User: A tyrosine on one of the target's strands lies between the two helices of a minibinder, in reach of both. The target is a DUF6482 family protein from Halopseudomonas, possibly a single domain of it.

Target: MTLDELHKMASEGQIIELNVLSHEGSIYLVEAVLESRQEILKKEPGDKRPWTFRSFEEARRTLVEIPLETIDLIHHNVYDEIGPAGQSNAPKAPPMRLTYPLHT

Starting binder: SKLSDEQIDKIQFFMLDFLQYAYKNKPDKYEEYEKKFNRLAERLLKYGKKFSVSEKSINELLEKIKKNEDKEKTAEEMLRLLQ

The predicted pose of the binder on its target:
């Protein structure tokens, strides 16, 4: 999903959530949640790798023209979900999130 | 004093890490911390880089965050400094 596609889909009301995924507080990705799937923001059509950002604010400012009210910052820790202990089959706490206005 | 984007990211990372800790270890206080942290998060964005605290106080807070020795005490100090 590119920024132009995200803008179009958000304008059509297809985006349920817009999330910034934080990897150890140093690498940030953008995830768009639709009714039946999630898509990661990519810089160019056909890119196989996510568009990475150096800060939350850099990601949020890149999205400033997207017609959505809020954006969530989510702590993405895949290793806690895959951990070696008996916790892998038990319900886990949902990922913690902070909700921000997308527009200032 | 102004907070840099990097300092804000470190504070936000701590808030998320602490909420995960509080969910597991302090369930009776979790909702209170969640509410306070979302309010602080909005203030970090809105007033963002203009808090009335010294760079020294911020650097001391960031060092406590990095050491990660007493999460609840660090969270309470953060809330007091950045209100």
């Amino acid at each position: 999903m590119t920024l132009d596609e995200l803008h179009k889909m958000a304008s059509e009301g297809q985006i349920i959530e817009l999330n910034v995924l934080s990897h150890e507080g140093s690498i940030y990705l953008v995830e768009a949640v639709l009714e039946s799937r999630q898509e990661i923001l990519k810089k160019e059509p056909g890119d196989k790798r996510p568009w990475t950002f150096r800060s939350f604010e850099e990601a949020r400012r890149t999205l400033v023209e997207i017609p959505l009210e809020t954006i969530d910052l989510i702590h993405h820790n895949v290793y806690d979900e895959i951990g070696p202990a008996g916790q892998s089959n038990a319900p886990k706490a949902p990922p913690m999130r902070l909700t921000y206005p997308l527009h200032t | 004093s102004k907070l840099s984007d990097e300092q804000i990211d470190k504070i936000q990372f701590f808030m998320l890490d602490f909420l995960q800790y509080a969910y597991k270890n302090k369930p009776d206080k979790y909702e209170e911390y969640e509410k306070k942290f979302n309010r602080l998060a909005e203030r970090l964005l809105k007033y963002g880089k203009k808090f009335s605290v010294s760079e020294k106080s911020i650097n001391e807070l960031l060092e406590k965050i990095k050491k990660n020795e007493d999460k609840e005490k660090t969270a309470e100090e953060m809330l007091r400094l950045l209100q």

How do they fit together?

Model: All structures and binding effects here are inferred by computation, not observed in experiments. The tyrosine is the target's Y100. The binder's first helix lies across the target's L73, H75 and M96 to L98, while its second follows T99 to P101. Each variant is compared with the template, the best design so far.

User: What does N38R do in the binder's second helix?

Model: N38R ranks lower. N38 hydrogen bonds to the backbone of the target's T99, whereas the arginine variant cannot be placed reliably. A long, charged side chain may be a poor partner for that backbone.

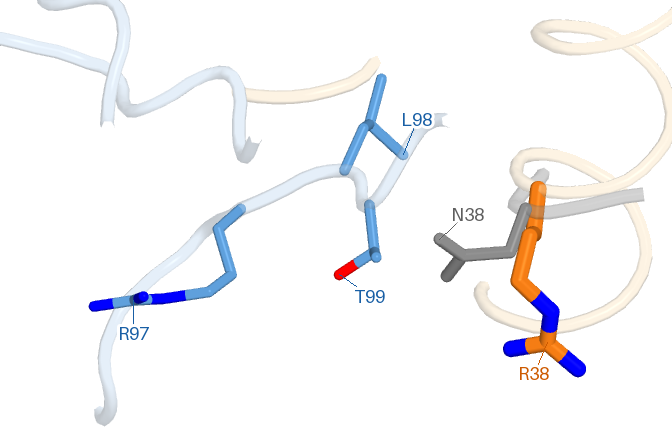
N38R near the target's R97, L98 and T99, with the old side chain gray, the new one orange and target residues blue. Dashes in these pictures mark polar contacts in a single prediction; some don't hold up in repeat predictions, and the text doesn't count them.

User: And F13H+A41W, one substitution in each helix?

Model: F13H+A41W ranks about level, in a different pose, and the template stays. F13 rests against the target's E24, G25 and H75, but H13 finds no lasting partner. A41 sits against L98 and Y100, while W41 meets P95 and M96 and hydrogen bonds to the P94 backbone. This does not show that tryptophan fits where alanine sits.

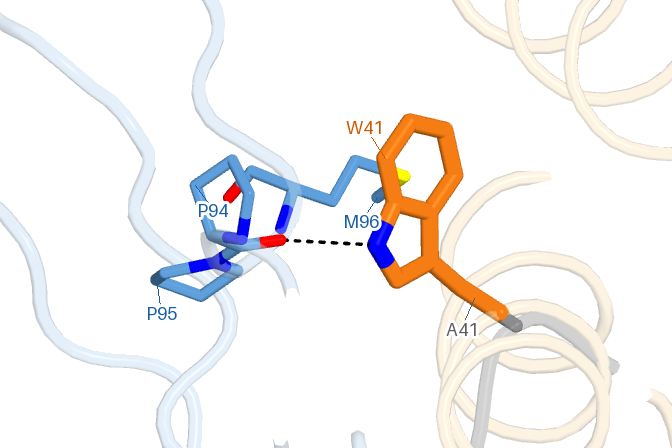
A41W with the target's P94, P95 and M96, the old binder laid onto the new pose.

User: What about Q12S in the first helix?

Model: Q12S is a predicted gain and becomes the template. Serine keeps glutamine's hydrogen bond to the target's Y100 but gives up contact with L73. Nearby, the binder's D5 gains a salt bridge to R61, though it also approaches the like-charged E57, and the binder's D9 leaves Y28. The shorter side chain may let the helix settle differently while preserving the bond.

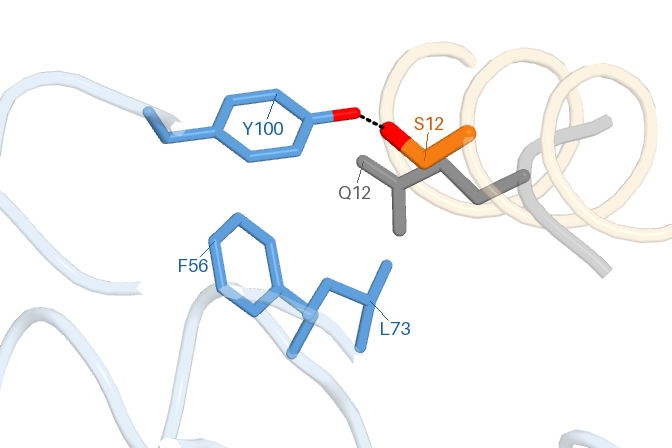
Q12S beside the target's F56, L73 and Y100.

User: How does L45Q fare in the second helix?

Model: L45Q ranks far lower. Leucine lies against the target's R60, Y100 and P101. Glutamine keeps those neighbors and adds hydrogen bonds to E57 and R60, but these apparently cannot repay the loss of a nonpolar side chain against the aromatic ring and proline.

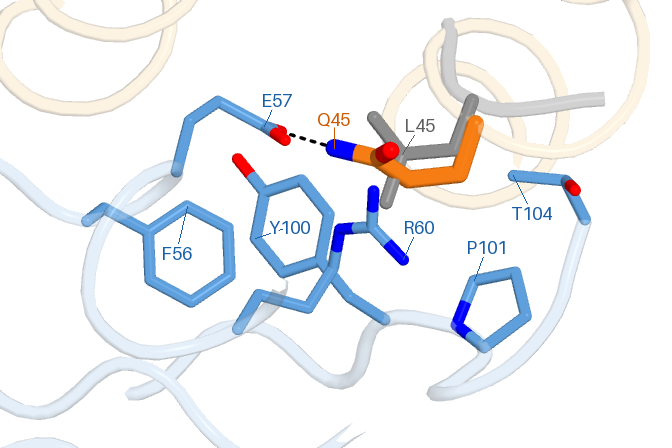
L45Q among the target's F56, E57, R60, Y100, P101 and T104.

User: And L45K?

Model: L45K is predicted to destabilize the complex greatly. Leucine's contacts give way to an uncertain binding arrangement. Lysine would bring a positive charge near the target's R60 and, like glutamine, probably covers Y100 less well.

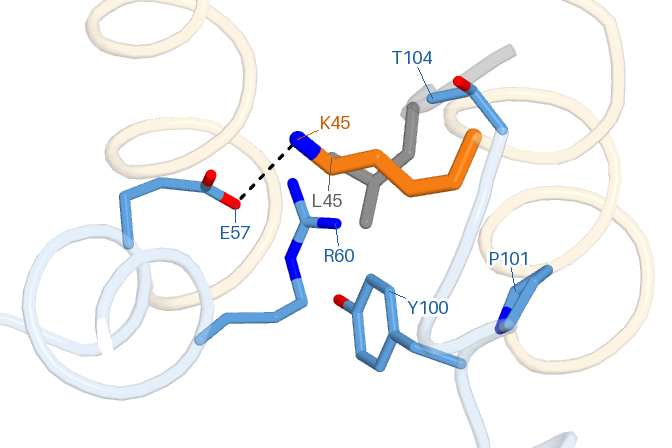
L45K with the target's E57, R60, Y100, P101 and T104.

User: What happens with S12F+L45Q?

Model: S12F+L45Q brings a large predicted loss, with no dependable pose. Phenylalanine cannot make serine's hydrogen bond to the target's Y100, and the leucine beside that ring is gone too. Since L45Q alone is already costly, the share due to S12F is unknown.

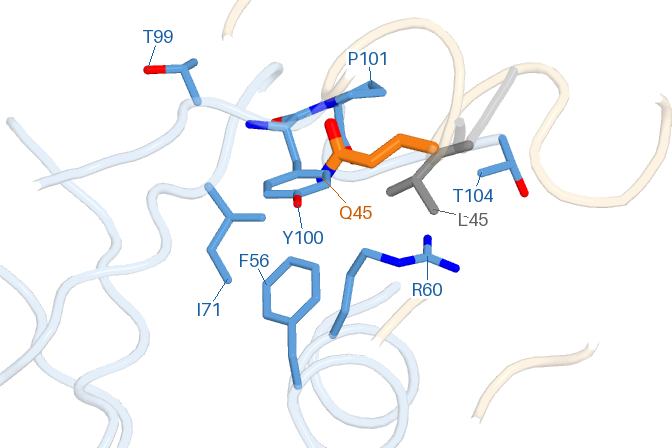
L45Q with the target's F56, R60, I71, T99, Y100, P101 and T104, the variant laid onto the earlier design's pose.

User: What if D9N removes a charge from the first helix?

Model: D9N ranks lower. Both side chains touch the target's S55, and asparagine adds a hydrogen bond to the F56 backbone, so the contacts do not explain the loss. A negative charge may suit this spot at the start of a target helix, where backbone NH groups are often exposed.

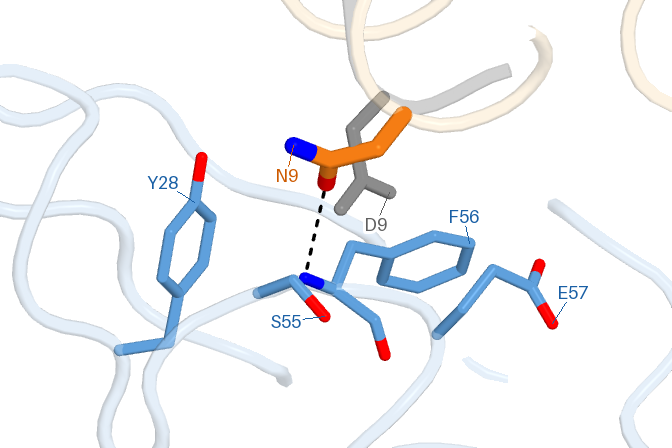
D9N near the target's Y28, S55, F56 and E57.

User: And L16P, midway along that helix?

Model: For L16P the predicted loss is large. Leucine nestles among the target's L73, H75, M96, R97 and L98, while the proline variant has no trustworthy placement. Proline removes nonpolar bulk and interrupts a helix's backbone hydrogen bonding, and either could be responsible.

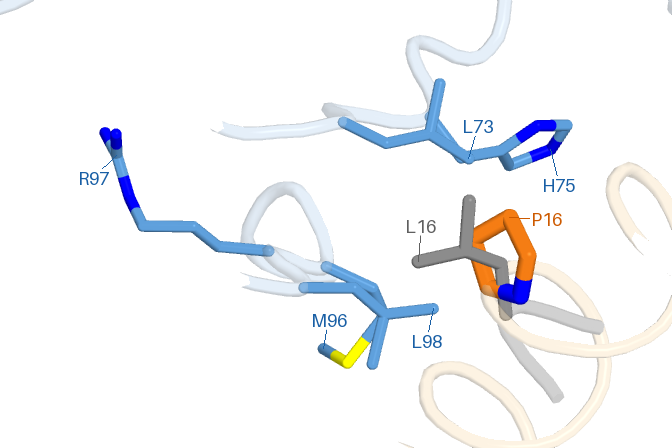
L16P facing the target's L73, H75, M96, R97 and L98.

User: How does N38D compare?

Model: N38D ranks far below the template. Here N38 touches the target's L98 and bonds to the T99 backbone, but with aspartate the pose becomes uncertain. The shapes are nearly identical, which suggests that the lost hydrogen bond donor or the added charge is the trouble.

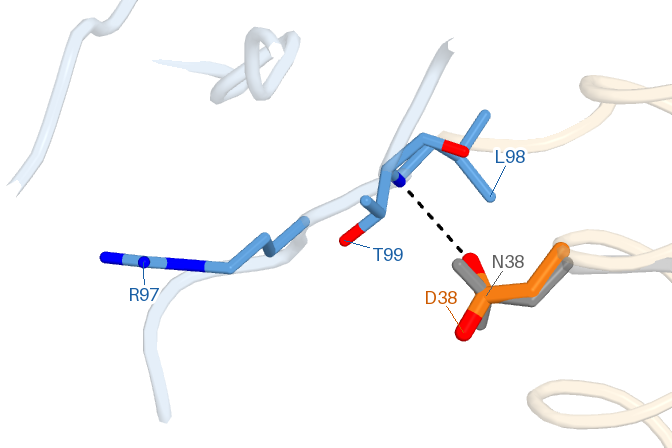
N38D beside the target's R97, L98 and T99.

User: What about D5E, near the start of the first helix?

Model: D5E leaves the ranking essentially unchanged and is not kept. Either acid forms a salt bridge with the target's R61 while sitting near E57. Glutamate also leans on R61, the binder's D9 moves against E57 and bonds to its backbone, and the binder's F13 leaves H75. These shifts seem to cancel.

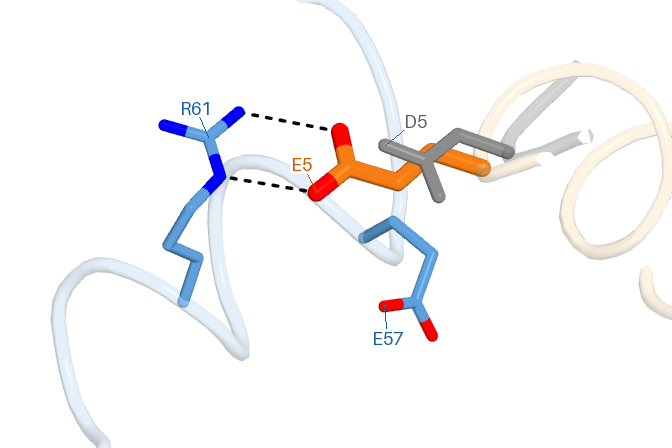
D5E with the target's E57 and R61.

User: And F13Y+F37Q?

Model: F13Y+F37Q is predicted to destabilize the complex substantially. Tyrosine keeps phenylalanine's contacts with the target's G25 and H75 and adds E24, while position 37 only grazes L98 before and after. The contacts offer little explanation. Losing F37 might weaken the binder's own core, but neither substitution is isolated.

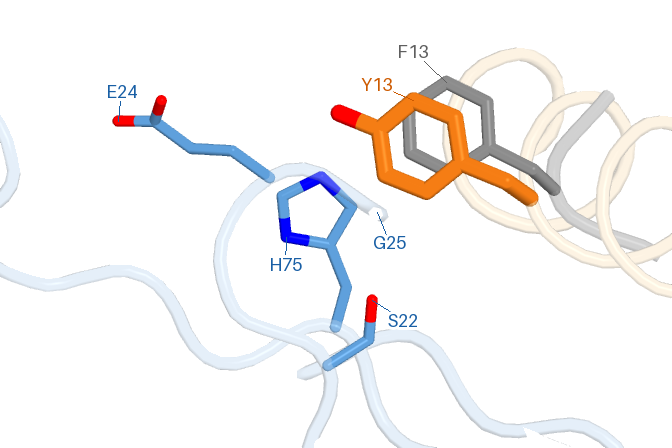
F13Y near the target's S22, E24, G25 and H75.

User: What does F13I do?

Model: F13I ranks higher and is carried forward. Isoleucine touches the target's G25 and H75 just as phenylalanine does. With the partners unchanged, the reason is unclear, though a compact nonpolar side chain may fit more easily against the glycine's loop.

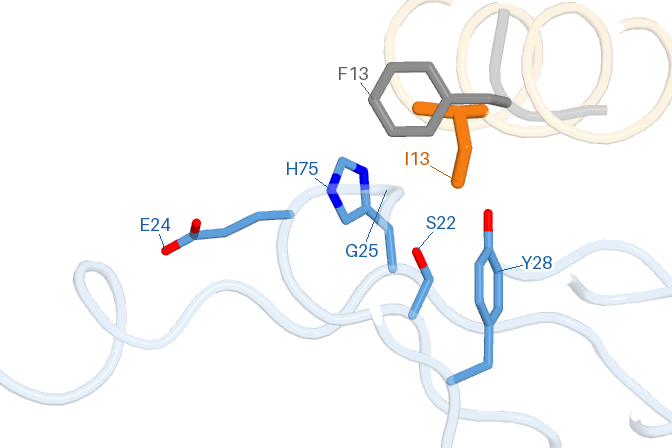
F13I with the target's S22, E24, G25, Y28 and H75.

User: And A41K in the second helix?

Model: A41K gives a large predicted loss. Alanine's methyl group sits against the target's Y100, and with lysine no convincing pose emerges. Space is probably tight here, which would also fit the changed pose of the tryptophan-containing variant.

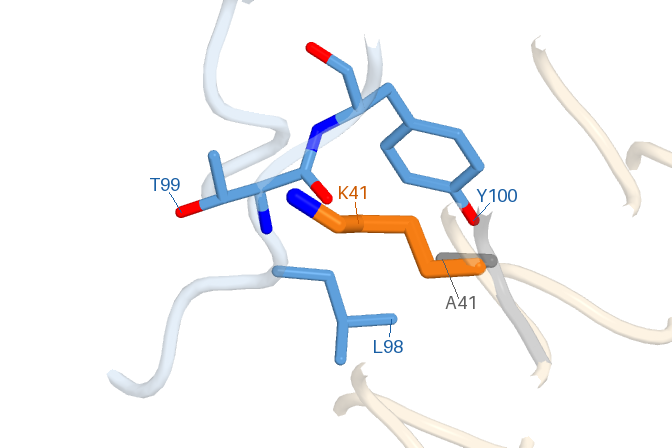
A41K with the target's L98, T99 and Y100, the variant laid onto the earlier design's pose.

User: What about N38Q?

Model: N38Q is predicted to stabilize the complex and joins the template. Glutamine keeps the hydrogen bond to the target's T99 backbone and also rests against that residue, although the binder's L45 loses touch with P101. Taken with arginine and aspartate, this suggests a preference for a neutral amide, with some benefit from extra reach.

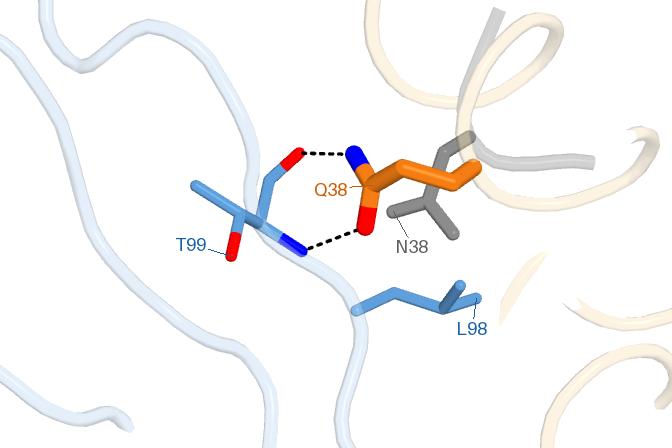
N38Q beside the target's L98 and T99.

User: How does K46L+R80K fare?

Model: K46L+R80K ranks higher, so both substitutions are kept. K46, in the second helix, has no consistent target partner, but leucine reaches the target's T104. Meanwhile the binder's L45 drops a contact with E57. The binder's position 80, in its fourth helix, makes no lasting contact either way. The new leucine contact is a plausible cause, but the two effects cannot be separated.

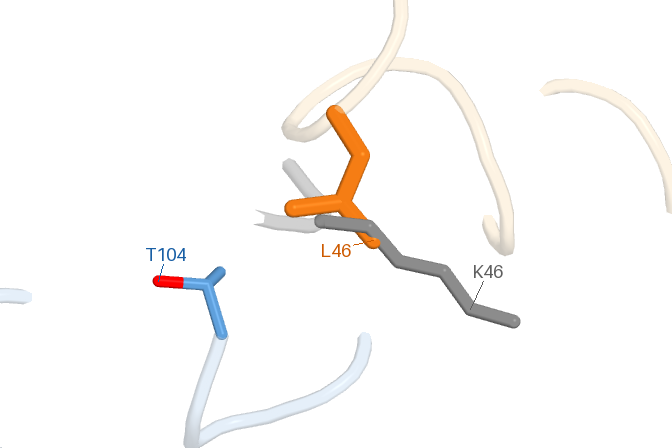
K46L with the target's T104.

User: And E42I, a turn earlier in the second helix?

Model: E42I ranks much lower. Both side chains only brush the target's T99 and P101, and the binder's L46 gains contact with P101, so the contacts leave this unexplained. Perhaps a largely exposed position suits glutamate better than a branched nonpolar residue.

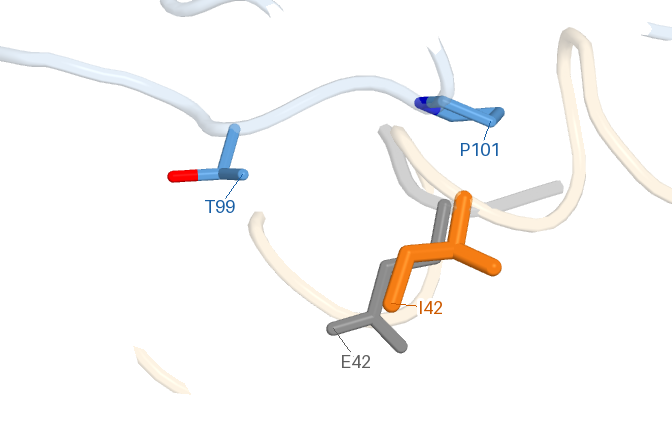
E42I near the target's T99 and P101.

User: What does A22V do in the first helix?

Model: A22V makes no appreciable predicted difference, and alanine stays. Neither side chain engages the target. The binder's K24 gains contact with the target's A93, and its Q38 with L98, without evident benefit.

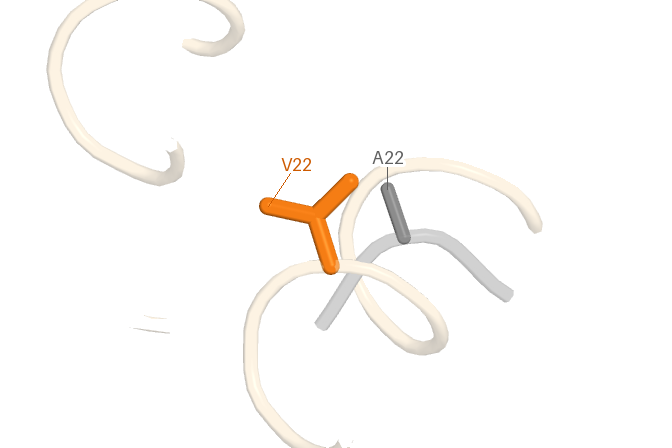
A22V, with no target residue close enough to draw.

User: And S4T, in the loop before that helix?

Model: With S4T the ranking holds about steady, as does the template. Serine and threonine are similar small, polar residues, and neither keeps contact with the target.

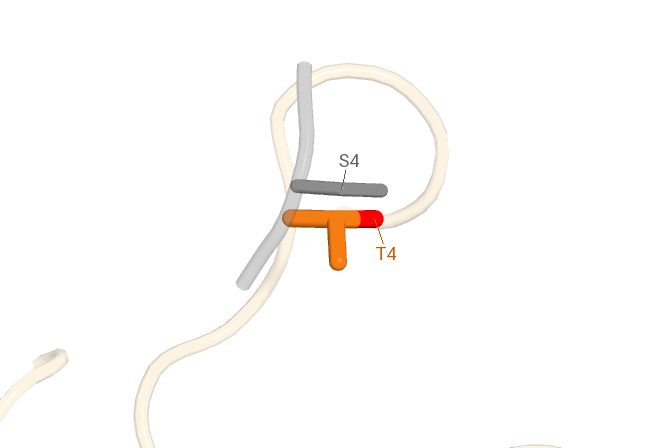
S4T, with no target residue near enough to show.

User: What about I8K in the first helix?

Model: I8K is a large predicted loss. Isoleucine lies against the target's E57, whereas lysine holds no contact despite its opposite charge. The position seems to supply a nonpolar surface for the glutamate's side chain, which a possible salt bridge does not replace.

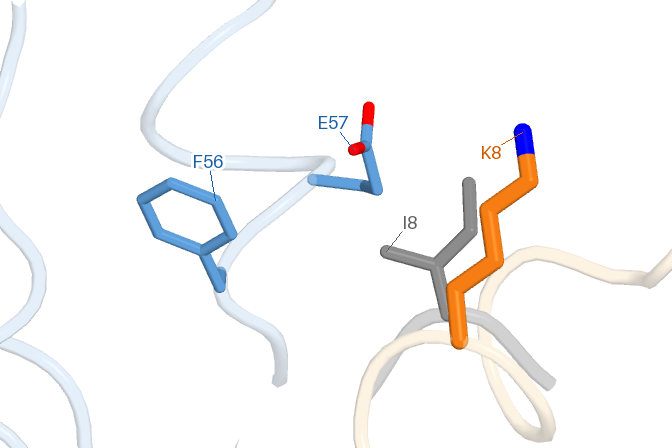
I8K near the target's F56 and E57.

User: Which design comes out best?

Model: The design carrying Q12S+F13I+N38Q+K46L+R80K ranks far higher than the start, and its interface is predicted with confidence.

Its sequence: SKLSDEQIDKISIFMLDFLQYAYKNKPDKYEEYEKKFQRLAERLLLYGKKFSVSEKSINELLEKIKKNEDKEKTAEEMLKLLQ

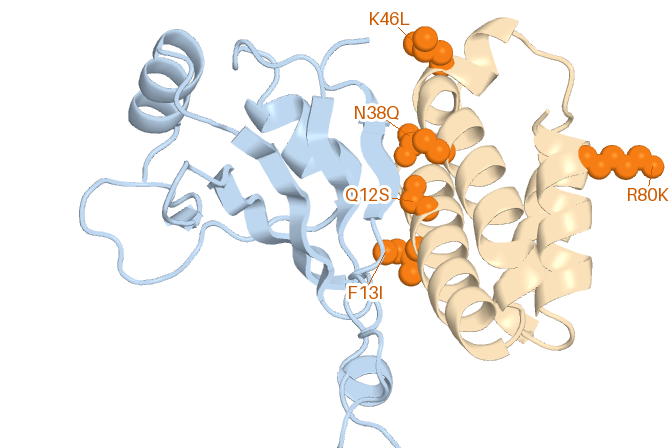
The whole final complex, with the target pale blue, the binder pale orange and the side chains that differ from the start as orange spheres.

User: So what does this target want from a binder?

Model: The predictions favor close, mostly nonpolar cover of the target's M96 to Y100 stretch. Around Y100, that means a small hydrogen-bonding serine at binder position 12, alanine at 41 and leucine at 45. The binder's L16 fills the patch by L73, H75 and L98. Its M15 adds cover on L98, and its L19, Y23 and Y30 surround M96, though no variant tests those residues.

Toward the edges, the predictions favor isoleucine at 8 and 13, a neutral amide at 38 for the T99 backbone, aspartate at 9, an acid at 5 facing R61, and possibly leucine at 46 by T104. The binder's D17 also bonds to the target's H75, and its Q20 and K24 to the target's D80, all untested.

They disfavor lysine at 8, 41 or 45, glutamine at 45, either charge at 38, proline at 16 and isoleucine at 42. An added hydrogen bond does not assure a predicted gain, especially when it costs a well-fitted nonpolar side chain.